The site on this DUF3870 domain-containing protein posed a problem of mixed chemistry: its largely helical surface set nonpolar side chains among acids, lysines and amides, so a binder had to cover the former without stranding the latter away from water. The binder was an antibody Fv, numbered here sequentially along each chain. All structures and binding effects described, however plausible, were computed rather than measured.

Target sequence: MKTYSEDTVYFISYAKLPMEISAANMHKVVGVGLVINRNTGVIEDSSCTLITEEARSFLKQLIVGHNLHEEGIEPLIEKIKCRFHGLSQKAICVALKGTYDRYVIWKNEMTTK

Starting design: VH: EVQLVESGGGLIQPGGSLRLSCVVSGFNNEVRIISWIRQAPGKGLEWVSVIISPTYTLYADSVKGRFTISRDSSQNTLYLQMNSLRAEDTAVYYCARIRRKGSAWGQGTLVTVSS VL: DIQMTQSPSPLSASVGDRVTITCQASQDLLNKQNWYQQKPGKAPKLLIHDTSKLAAGVPSRFSGSGSGTDFTFTISSLQPEDIATYYCQQRNFLQNTFGGGTKVEIK

Predicted structure:
């Protein structure tokens, strides 16, 4: 069972998959969740709603360890575009950007200075 | 502490274009949500634009379609590309970091749109 | 855009007077409403955040109150150094819009 320190927070966003990916379900979504250390900006864990374990594990390896405070989101998006060539790539990037945006908006509200 | 320095202002004719820069420093492992705010001579403050991320930007109705906010890959320089300038765009342009309990502002850069 | 309507504008008062400025928003701000002071040639200075909380170093003669869409800024006893323009601002939406400002002058 994985535990997360008191310094971490969780954010998630969803994006629609292209209709070509889900012929039987026109409204499928993919979610990308991030466990973020709010003091360091490091992503400590991630999850996604992809069906196959290999896809989930591969994306996790690309995502975990990235520093959102120092690097922003774009280097991570480019890494995914370069290395993850599934039909869900665009939806994953949209969801990831949404999760990032929600985190930075939340973090901007939480500072004491 | 956080410092912001605007540059790129000047005199331009109506219909012209101008690009403003805002160099930020003193961010200490922090998120960087930065806004452009302007003030016409003798008038009040007007929010213009904010950048959350390269793909999440917002604009005041008065500048939509004419102005574009962006940020370089280092996140240390913001830009405001101003096209189709009008006389009513004449103002001092500030970049600012607006937080819950405080704000940091640059000194401003003057843009004058006049024939 | 969220509309922020301030009144009065302008305002004249005597030293020692209680000064009241109001601000009305076009939508509920969930207490995420600020007051700024701006003196000529200077950047705005935050006085009140979250409707009623004083920013660091701000004198206690300044106060804020309100809820929802209606907000009030008060100077309990006007001092000569308080001559400035005062702005309400909202932070509930990312379009951090300002009111039109209230210039406070001494009679």
């Amino acid at each position: 069972m994985k535990t997360y320190s008191e310094d971490t927070v969780y954010f998630i966003s969803y994006a629609k998959l292209p209709m070509e990916i889900s012929a039987a379900n026109m409204h499928k979504v993919v979610g990308v969740g991030l466990v973020i250390n709010r003091n360091t900006g490091v992503i400590e864990d991630s999850s996604c709603t992809l069906i196959t374990e290999e896809a989930r594990s591969f994306l996790k390896q690309l995502i975990v360890g990235h520093n959102l405070h120092e690097e922003g989101i774009e280097p991570l998006i480019e890494k995914i575009k370069c290395r993850f060539h599934g039909l869900s790539q665009k939806a994953i990037c949209v969801a990831l950007k949404g999760t990032y945006d929600r985190y930075v908006i939340w973090k901007n509200e939480m500072t004491t200075k | 502490e956080v410092q912001l320095v605007e540059s790129g202002g000047g005199l331009i004719q109506p219909g012209g274009s101008l690009r403003l820069s805002c160099v930020v420093s003193g961010f200490n492992n922090e998120v960087r949500i930065i806004s452009w705010i302007r003030q016409a001579p003798g008038k009040g403050l007007e929010w213009v634009s904010v950048i959350i991320s390269p793909t999440y930007t917002l604009y005041a109705d008065s500048v939509k379609g004419r102005f574009t906010i962006s940020r370089d890959s280092s996140q240390n320089t913001l830009y405001l590309q101003m096209n189709s300038l009008r006389a009513e765009d004449t103002a001092v342009y500030y970049c600012a970091r607006i937080r819950r309990k405080g704000s940091a502002w640059g000194q401003g850069t003057l843009v004058t749109v006049s024939s | 855009d969220i509309q922020m309507t301030q009144s009065p504008s302008p305002l004249s008062a005597s030293v020692g007077d209680r000064v009241t400025i109001t601000c009305q928003a076009s939508q509920d701000l969930l207490n995420k409403q600020n007051w700024y002071q701006q003196k000529p040639g200077k950047a705005p200075k935050l006085l009140i955040h979250d409707t009623s909380k004083l920013a660091a170093g701000v004198p206690s003669r300044f106060s804020g109150s309100g809820s929802g869409t209606d907000f009030t800024f008060t100077i309990s006893s006007l001092q000569p150094e308080d001559i400035a323009t005062y702005y309400c601002q909202q932070r509930n939406f990312l379009q951090n819009t300002f009111g039109g400002g209230t210039k406070v002058e001494i009679k």

In the starting model, heavy-chain Val31, Ile33, Ile52 and Tyr56 and light-chain Leu94 covered the target's Val104–Ile105 patch. Around it, heavy-chain Asn29, Ser53 and Arg99 hydrogen-bonded to target His69, Asp101 and Asn108, respectively, and light-chain Arg91 formed a salt bridge with target Glu109. Each variant was built from and compared with the working design, the best obtained up to that point.

Heavy-chain Ser53→Thr left predicted binding flat. In CDR-H2, the serine had rested against target Tyr100 and hydrogen-bonded to Asp101. Threonine kept a hydroxyl but lost that bond, only grazing target Gly72 and Tyr100. The binder shifted, and new packing by heavy-chain Ile52 and Tyr56 may have offset hydrogen bonds lost here and at heavy-chain Asn29. The swap was not kept.

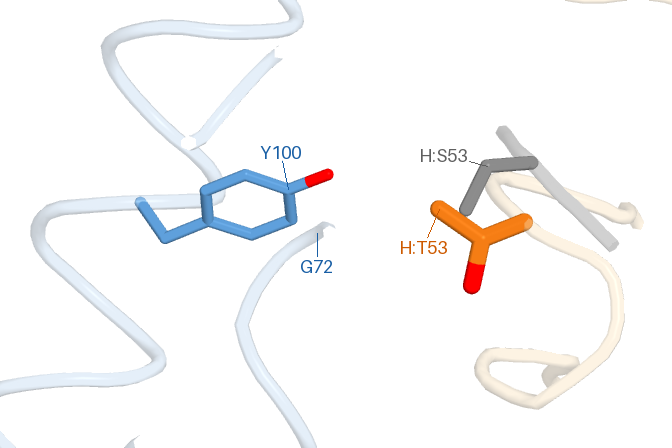
Heavy-chain Ser53→Thr near target Gly72 and Tyr100, with the old binder overlaid on the new pose, the old side chain gray, the new one orange and target residues blue. Throughout, dashed lines are the polar contacts of just the one model drawn; only those that persist from model to model count as bonds in the text.

Where heavy-chain Thr55→Ser + Tyr56→Arg was made, modelled affinity slipped. The shorter serine lost threonine's contact with target Lys97. Arginine stayed against target Asp101 but formed no salt bridge and gave up the ring's contact with Ile105, suggesting that a complementary charge did not repay the lost packing.

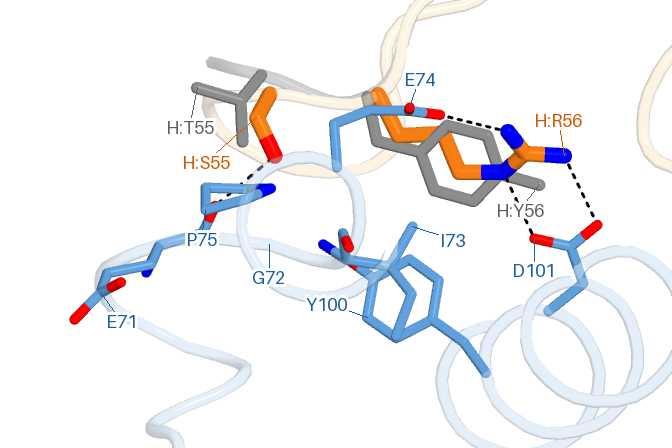
Heavy-chain Thr55→Ser + Tyr56→Arg with target Glu74, Tyr100 and Asp101, the old binder overlaid on the new pose.

The binder was changed by heavy-chain Ile52→Val + Tyr56→Phe + light-chain Leu94→Ile, and predicted binding was impaired. Phenylalanine preserved tyrosine's contacts with target Asp101 and Ile105. However, the smaller valine no longer reached Asp101, and the light-chain isoleucine scarcely met Ile105. Thinner coverage of this helix was a plausible cause, although no swap was isolated.

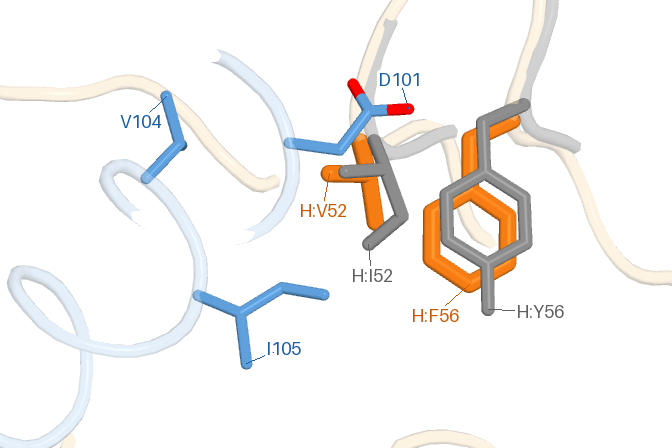
Heavy-chain Ile52→Val + Tyr56→Phe beside target Asp101, Val104 and Ile105.

Heavy-chain Ile33→Thr gave what was predicted to be a far poorer binder. This CDR-H1 isoleucine had lain against target Val104, Ile105 and Asn108, and the variant could not be placed reliably. Threonine is similarly branched but shorter and polar, and probably made a poor cover for that patch.

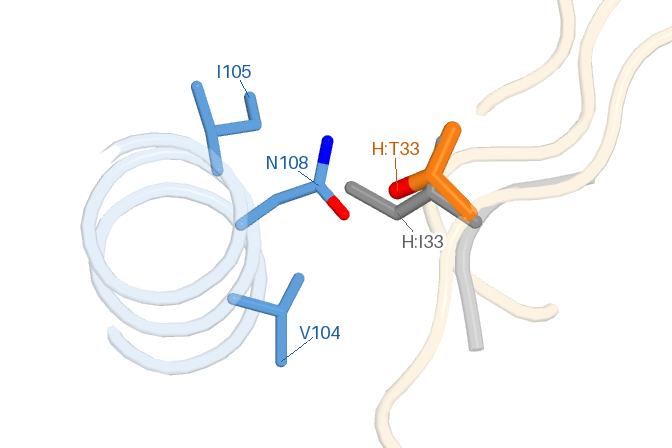
Heavy-chain Ile33→Thr, superimposed on the earlier pose, with target Val104, Ile105 and Asn108.

Computed binding, given heavy-chain Lys101→Tyr, stayed level. The CDR-H3 lysine had only brushed target Thr111 and Lys113, whereas the ring lay against both and against Met110. These residues sit at the end of the target chain, where mobility may make packing less valuable. The lysine was retained.

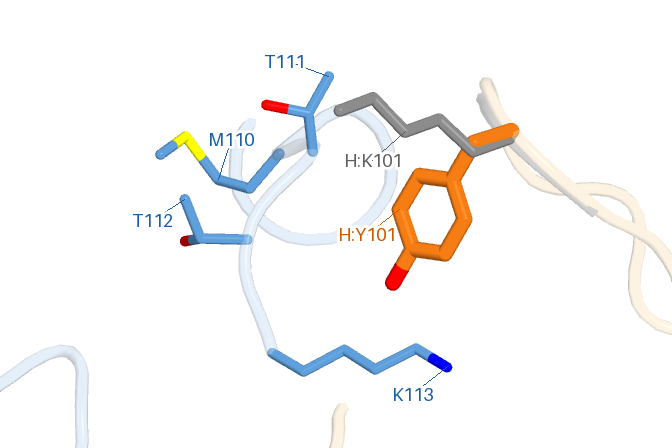
Heavy-chain Lys101→Tyr beside target Met110, Thr111, Thr112 and Lys113.

For the heavy-chain Ile33→Gln + Ser53→Asn + Arg99→Glu variant, predicted affinity fell sharply. No dependable pose emerged. The swaps put an amide where isoleucine had covered target Val104 and Ile105, replaced the hydroxyl partner of Asp101, and reversed the charge of a residue bonded to Asn108. Any of these could have contributed.

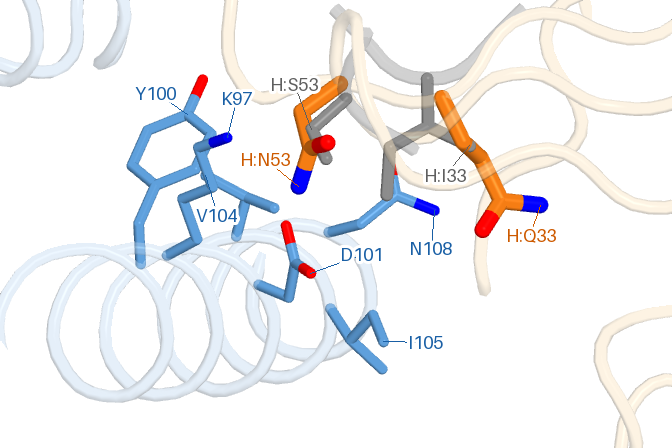
Heavy-chain Ile33→Gln + Ser53→Asn, superimposed on the earlier pose, with target Tyr100, Asp101, Val104, Ile105 and Asn108.

Heavy-chain Ile98→Leu + Arg99→Lys left modelled binding flat against the working design. Both original CDR-H3 residues had hydrogen-bonded to target Asn108, the isoleucine through its backbone, and neither replacement held a lasting contact. The binder moved and gained a salt bridge from heavy-chain Arg71 to target Glu74, which may have helped compensate. Neither swap was carried forward.

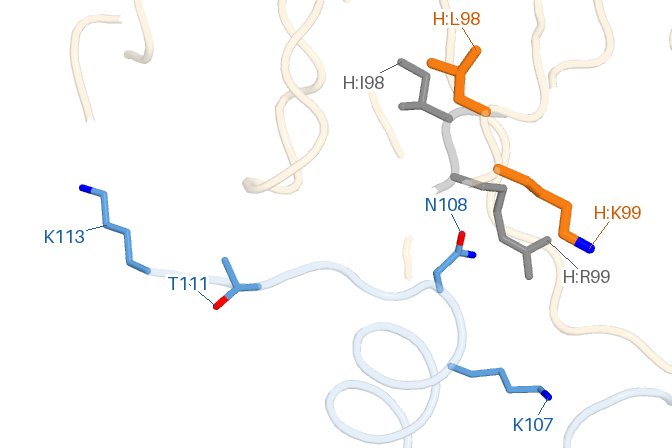
Heavy-chain Ile98→Leu + Arg99→Lys near target Lys107, Asn108, Thr111 and Lys113.

Where heavy-chain Asn29→Tyr was made, expected affinity dropped steeply. The CDR-H1 asparagine had hydrogen-bonded to target His69 and to the backbone of Asn39 and Thr40. A bulky ring probably could not reproduce the compact amide's bonding, although the variant's placement was too uncertain to show this.

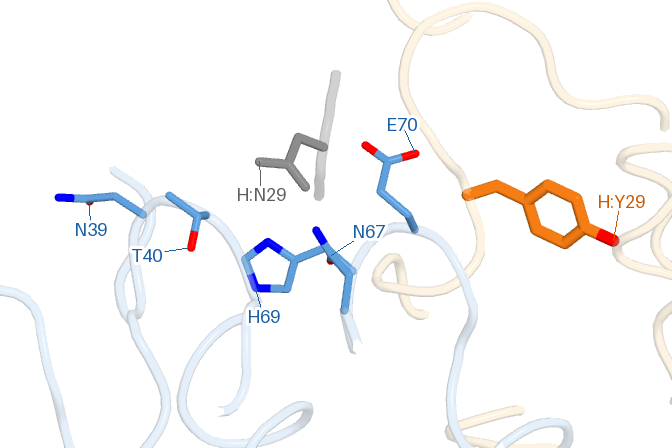
Heavy-chain Asn29→Tyr, superimposed on the earlier pose, with target Asn39, Thr40 and His69.

The binder was changed by heavy-chain Pro54→Tyr, and a large predicted impairment followed. Proline had leaned on target Glu74, and the variant found no convincing pose. Losing proline's backbone restraint may have loosened CDR-H2, or the larger ring may not have fitted.

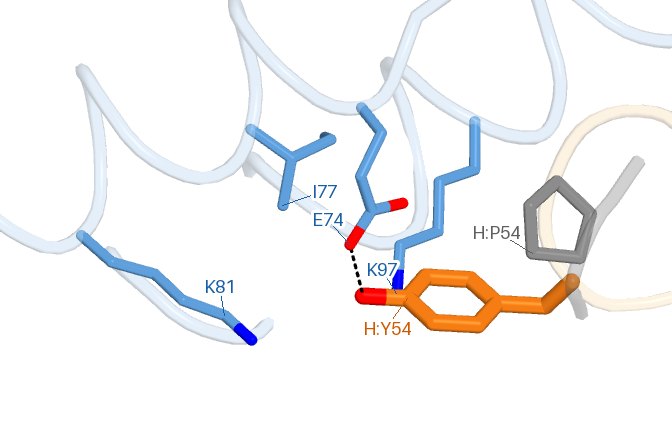
Heavy-chain Pro54→Tyr with target Glu74, Ile77, Lys81 and Lys97.

Heavy-chain Ser53→Thr + Gly102→Asp + light-chain Arg91→Met was expected to make a much poorer binder. No trustworthy pose was obtained. Methionine could not keep the salt bridge to target Glu109, and aspartate added charge where glycine had made no stable contact. Because the threonine swap alone had been about neutral, the other swaps or the combination seemed responsible.

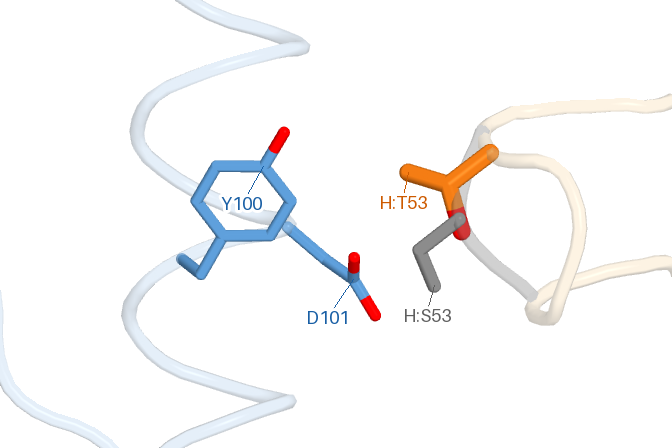
Heavy-chain Ser53→Thr beside target Tyr100 and Asp101.

Predicted binding, given heavy-chain Ser53→Arg + Tyr56→His, dropped far below that of the working design. The new contacts could not be assigned with confidence. Arginine might seem suited to target Asp101, but it may have been too large for serine's place beside Tyr100, while histidine offered target Ile105 a smaller, more polar ring.

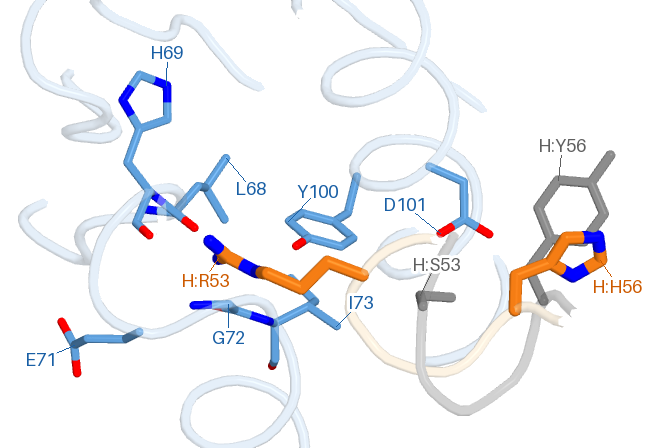
Heavy-chain Ser53→Arg + Tyr56→His, superimposed on the earlier pose, with target His69, Gly72, Tyr100 and Asp101.

For the heavy-chain Arg32→Tyr + Thr55→Ser variant, computed affinity rose. Position 32 traded a marginal contact with target His69 for one with Asn108, and serine only skimmed target Lys97, where threonine had packed. The benefit was probably indirect: heavy-chain Ile33 gained a backbone hydrogen bond to target Asn108, heavy-chain Ile52 reached target Val104, and heavy-chain Val31 exchanged target Asn108 for His69. Neither swap could be credited alone, and both entered the working design.

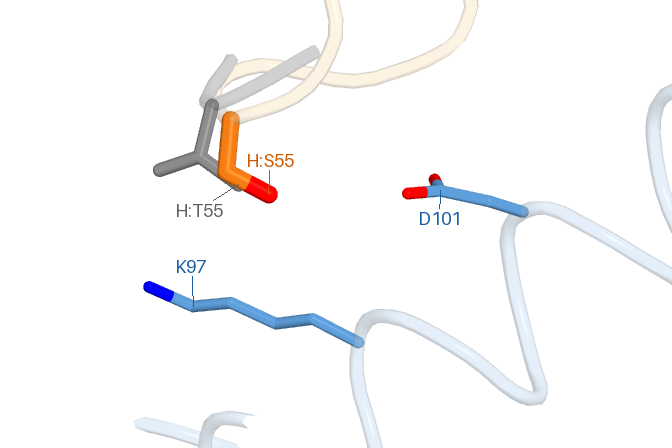
Heavy-chain Thr55→Ser near target Lys97 and Asp101.

Heavy-chain Ser53→Lys + light-chain Arg91→Tyr sent predicted binding far down. Lysine lost serine's bond to target Asp101 and hardly reached Tyr100, while tyrosine lost the hydrogen bond that arginine had by then been making to the target Glu109 backbone. The pose shifted, taking heavy-chain Ile52 off target Asp101 and Ile105. A long cation at position 53 again looked ill suited, though it was not tested alone.

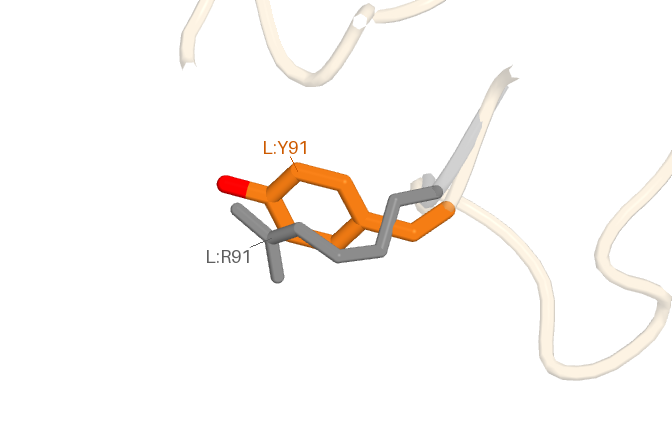
Light-chain Arg91→Tyr, with the old binder overlaid on the new pose and no target residue near enough to draw.

Where heavy-chain Glu30→Lys was made, modelled affinity climbed. The CDR-H1 glutamate had merely grazed target His69. In a shifted pose, lysine lay against target Glu70, hydrogen-bonded to its backbone, and made a backbone-to-backbone bond with His69. Some hydrogen bonds to target Asn108 were lost, but reversing the charge plausibly relieved repulsion from the acidic stretch around Glu70. The swap was carried forward.

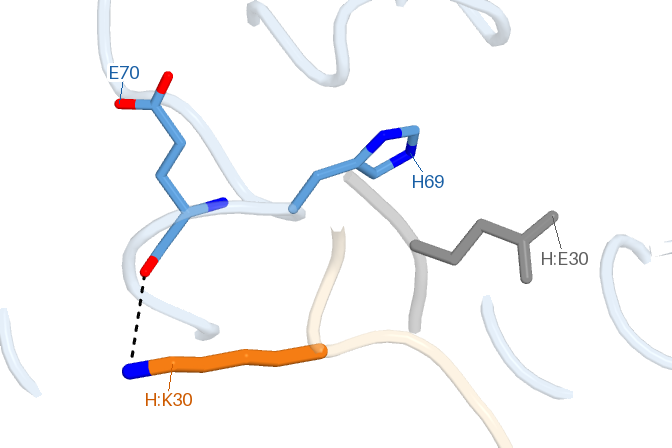
Heavy-chain Glu30→Lys with target His69 and Glu70, the old binder overlaid on the new pose.

The binder was changed by heavy-chain Tyr32→Asn + Arg100→Tyr, and the computed result was severe impairment. Arginine had lain against target Glu109, but its replacement met Glu70 and Glu71 in a different pose altogether. The faint contact at position 32 moved from target Val104 to Glu74. Losing the cation near Glu109, the CDR-H1 ring, or both may have unsettled the earlier orientation.

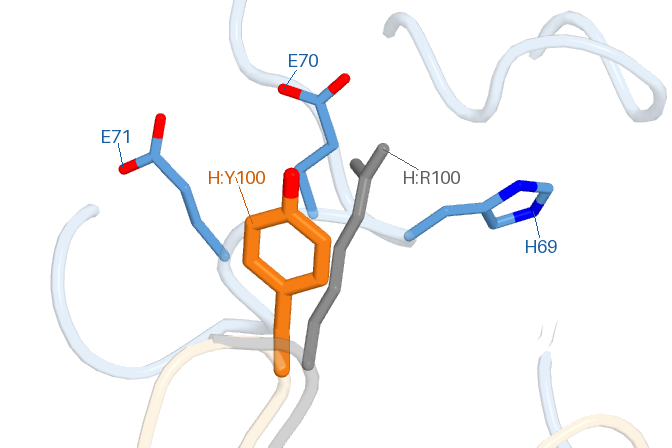
Heavy-chain Arg100→Tyr with target His69, Glu70 and Glu71, the old binder overlaid on the new pose.

Heavy-chain Asn29→Leu + Arg97→Ser was predicted to give a far poorer binder than the working design. Asparagine had touched target His69 and arginine had bonded to the target Lys113 backbone, whereas neither replacement kept a consistent contact. As the binder shifted, heavy-chain Lys30 also lost its hold on target His69 and Glu70, suggesting that one or both original residues had helped position the loops.

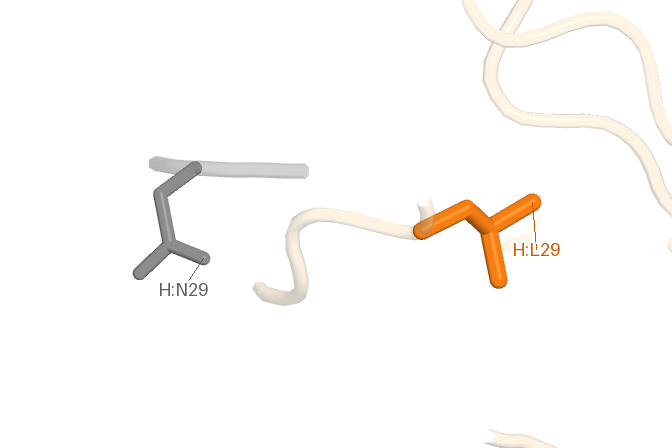
Heavy-chain Asn29→Leu, with the old binder overlaid on the new pose and no target residue within drawing range.

Modelled binding, given heavy-chain Gly102→Asp + light-chain Arg91→Leu + Phe93→Val, rose. Of the replaced residues, only the CDR-L3 arginine had steadily engaged the target, through a salt bridge to Glu109, and none of the new ones did. Elsewhere, heavy-chain Val2 and Asn28 reached target Lys113 and heavy-chain Ile33 regained its backbone bond to target Asn108, while heavy-chain Lys30 lost its bonds to target His69 and Glu70. These exchanges did not clearly explain the gain. All three swaps joined the working design.

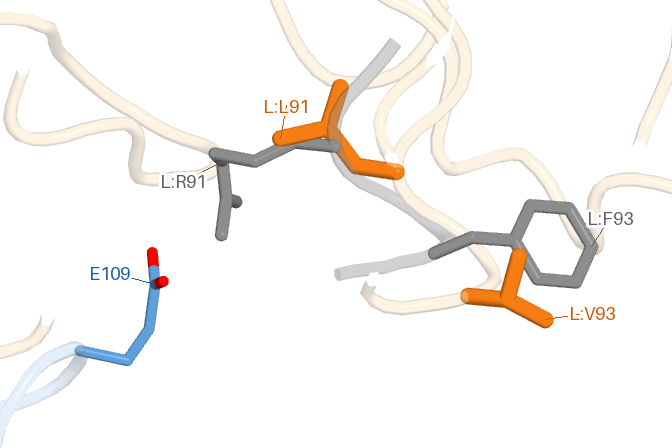
Light-chain Arg91→Leu + Phe93→Val with target Glu109.

For the heavy-chain Ile33→Leu variant, predicted affinity fell a long way. Leucine still touched target Val104 and Asn108 but lost Ile105 and the backbone bond to Asn108, and heavy-chain Pro54 and Ser55 came away from target Glu74 and Lys97. Since the two side chains are equal in size and both nonpolar, the position of the branch appeared to matter. Isoleucine was retained.

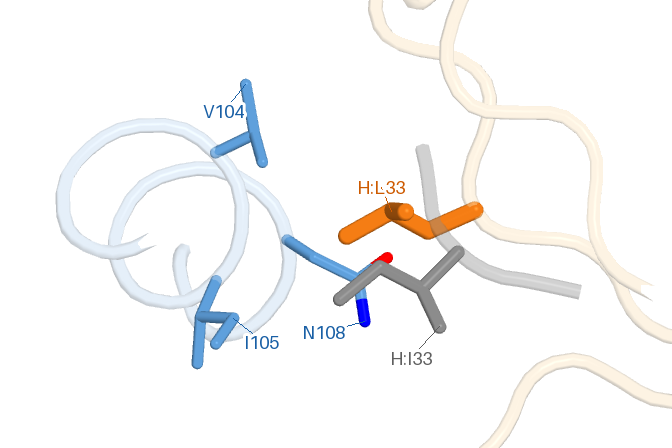
Heavy-chain Ile33→Leu beside target Val104, Ile105 and Asn108.

The best design overall carried heavy-chain Glu30→Lys + Arg32→Tyr + Thr55→Ser + Gly102→Asp and light-chain Arg91→Leu + Phe93→Val. It was predicted to bind far better than the starting design, through a confidently modelled interface.

Final design: VH: EVQLVESGGGLIQPGGSLRLSCVVSGFNNKVYIISWIRQAPGKGLEWVSVIISPSYTLYADSVKGRFTISRDSSQNTLYLQMNSLRAEDTAVYYCARIRRKDSAWGQGTLVTVSS VL: DIQMTQSPSPLSASVGDRVTITCQASQDLLNKQNWYQQKPGKAPKLLIHDTSKLAAGVPSRFSGSGSGTDFTFTISSLQPEDIATYYCQQLNVLQNTFGGGTKVEIK

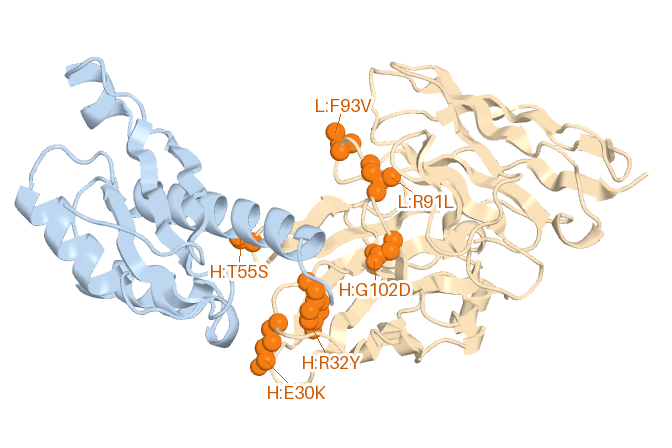
The whole final complex, with the target pale blue, the binder pale orange and side chains that differ from the start shown as orange spheres.

Taken together, the predictions favored a heavy-chain interface centred on target Asp101, Val104, Ile105 and Asn108. The clearest preference was for isoleucine at heavy-chain position 33, where both a polar substitute and an isomer fared badly. Heavy-chain Val31 and Ile52 completed the nonpolar cover. In CDR-H2, the favored arrangement was a small hydroxyl at position 53 facing target Asp101, proline at 54 and tyrosine at 56.

At the rim, the models preferred a compact amide at heavy-chain position 29 beside target His69, and lysine over glutamate at 30. Heavy-chain Arg97, Arg99 and Arg100 supplied hydrogen bonds around target Asn108 and Glu109, although lysine at 99 was tolerated in one pairing and the light-chain salt bridge was dispensable in the final combination. The predictions argued against tyrosine at heavy-chain positions 29 and 54 and, less directly, against long cations at 53 or thinner packing on target Ile105. Adding an aromatic ring against the target's tail brought no expected gain by itself.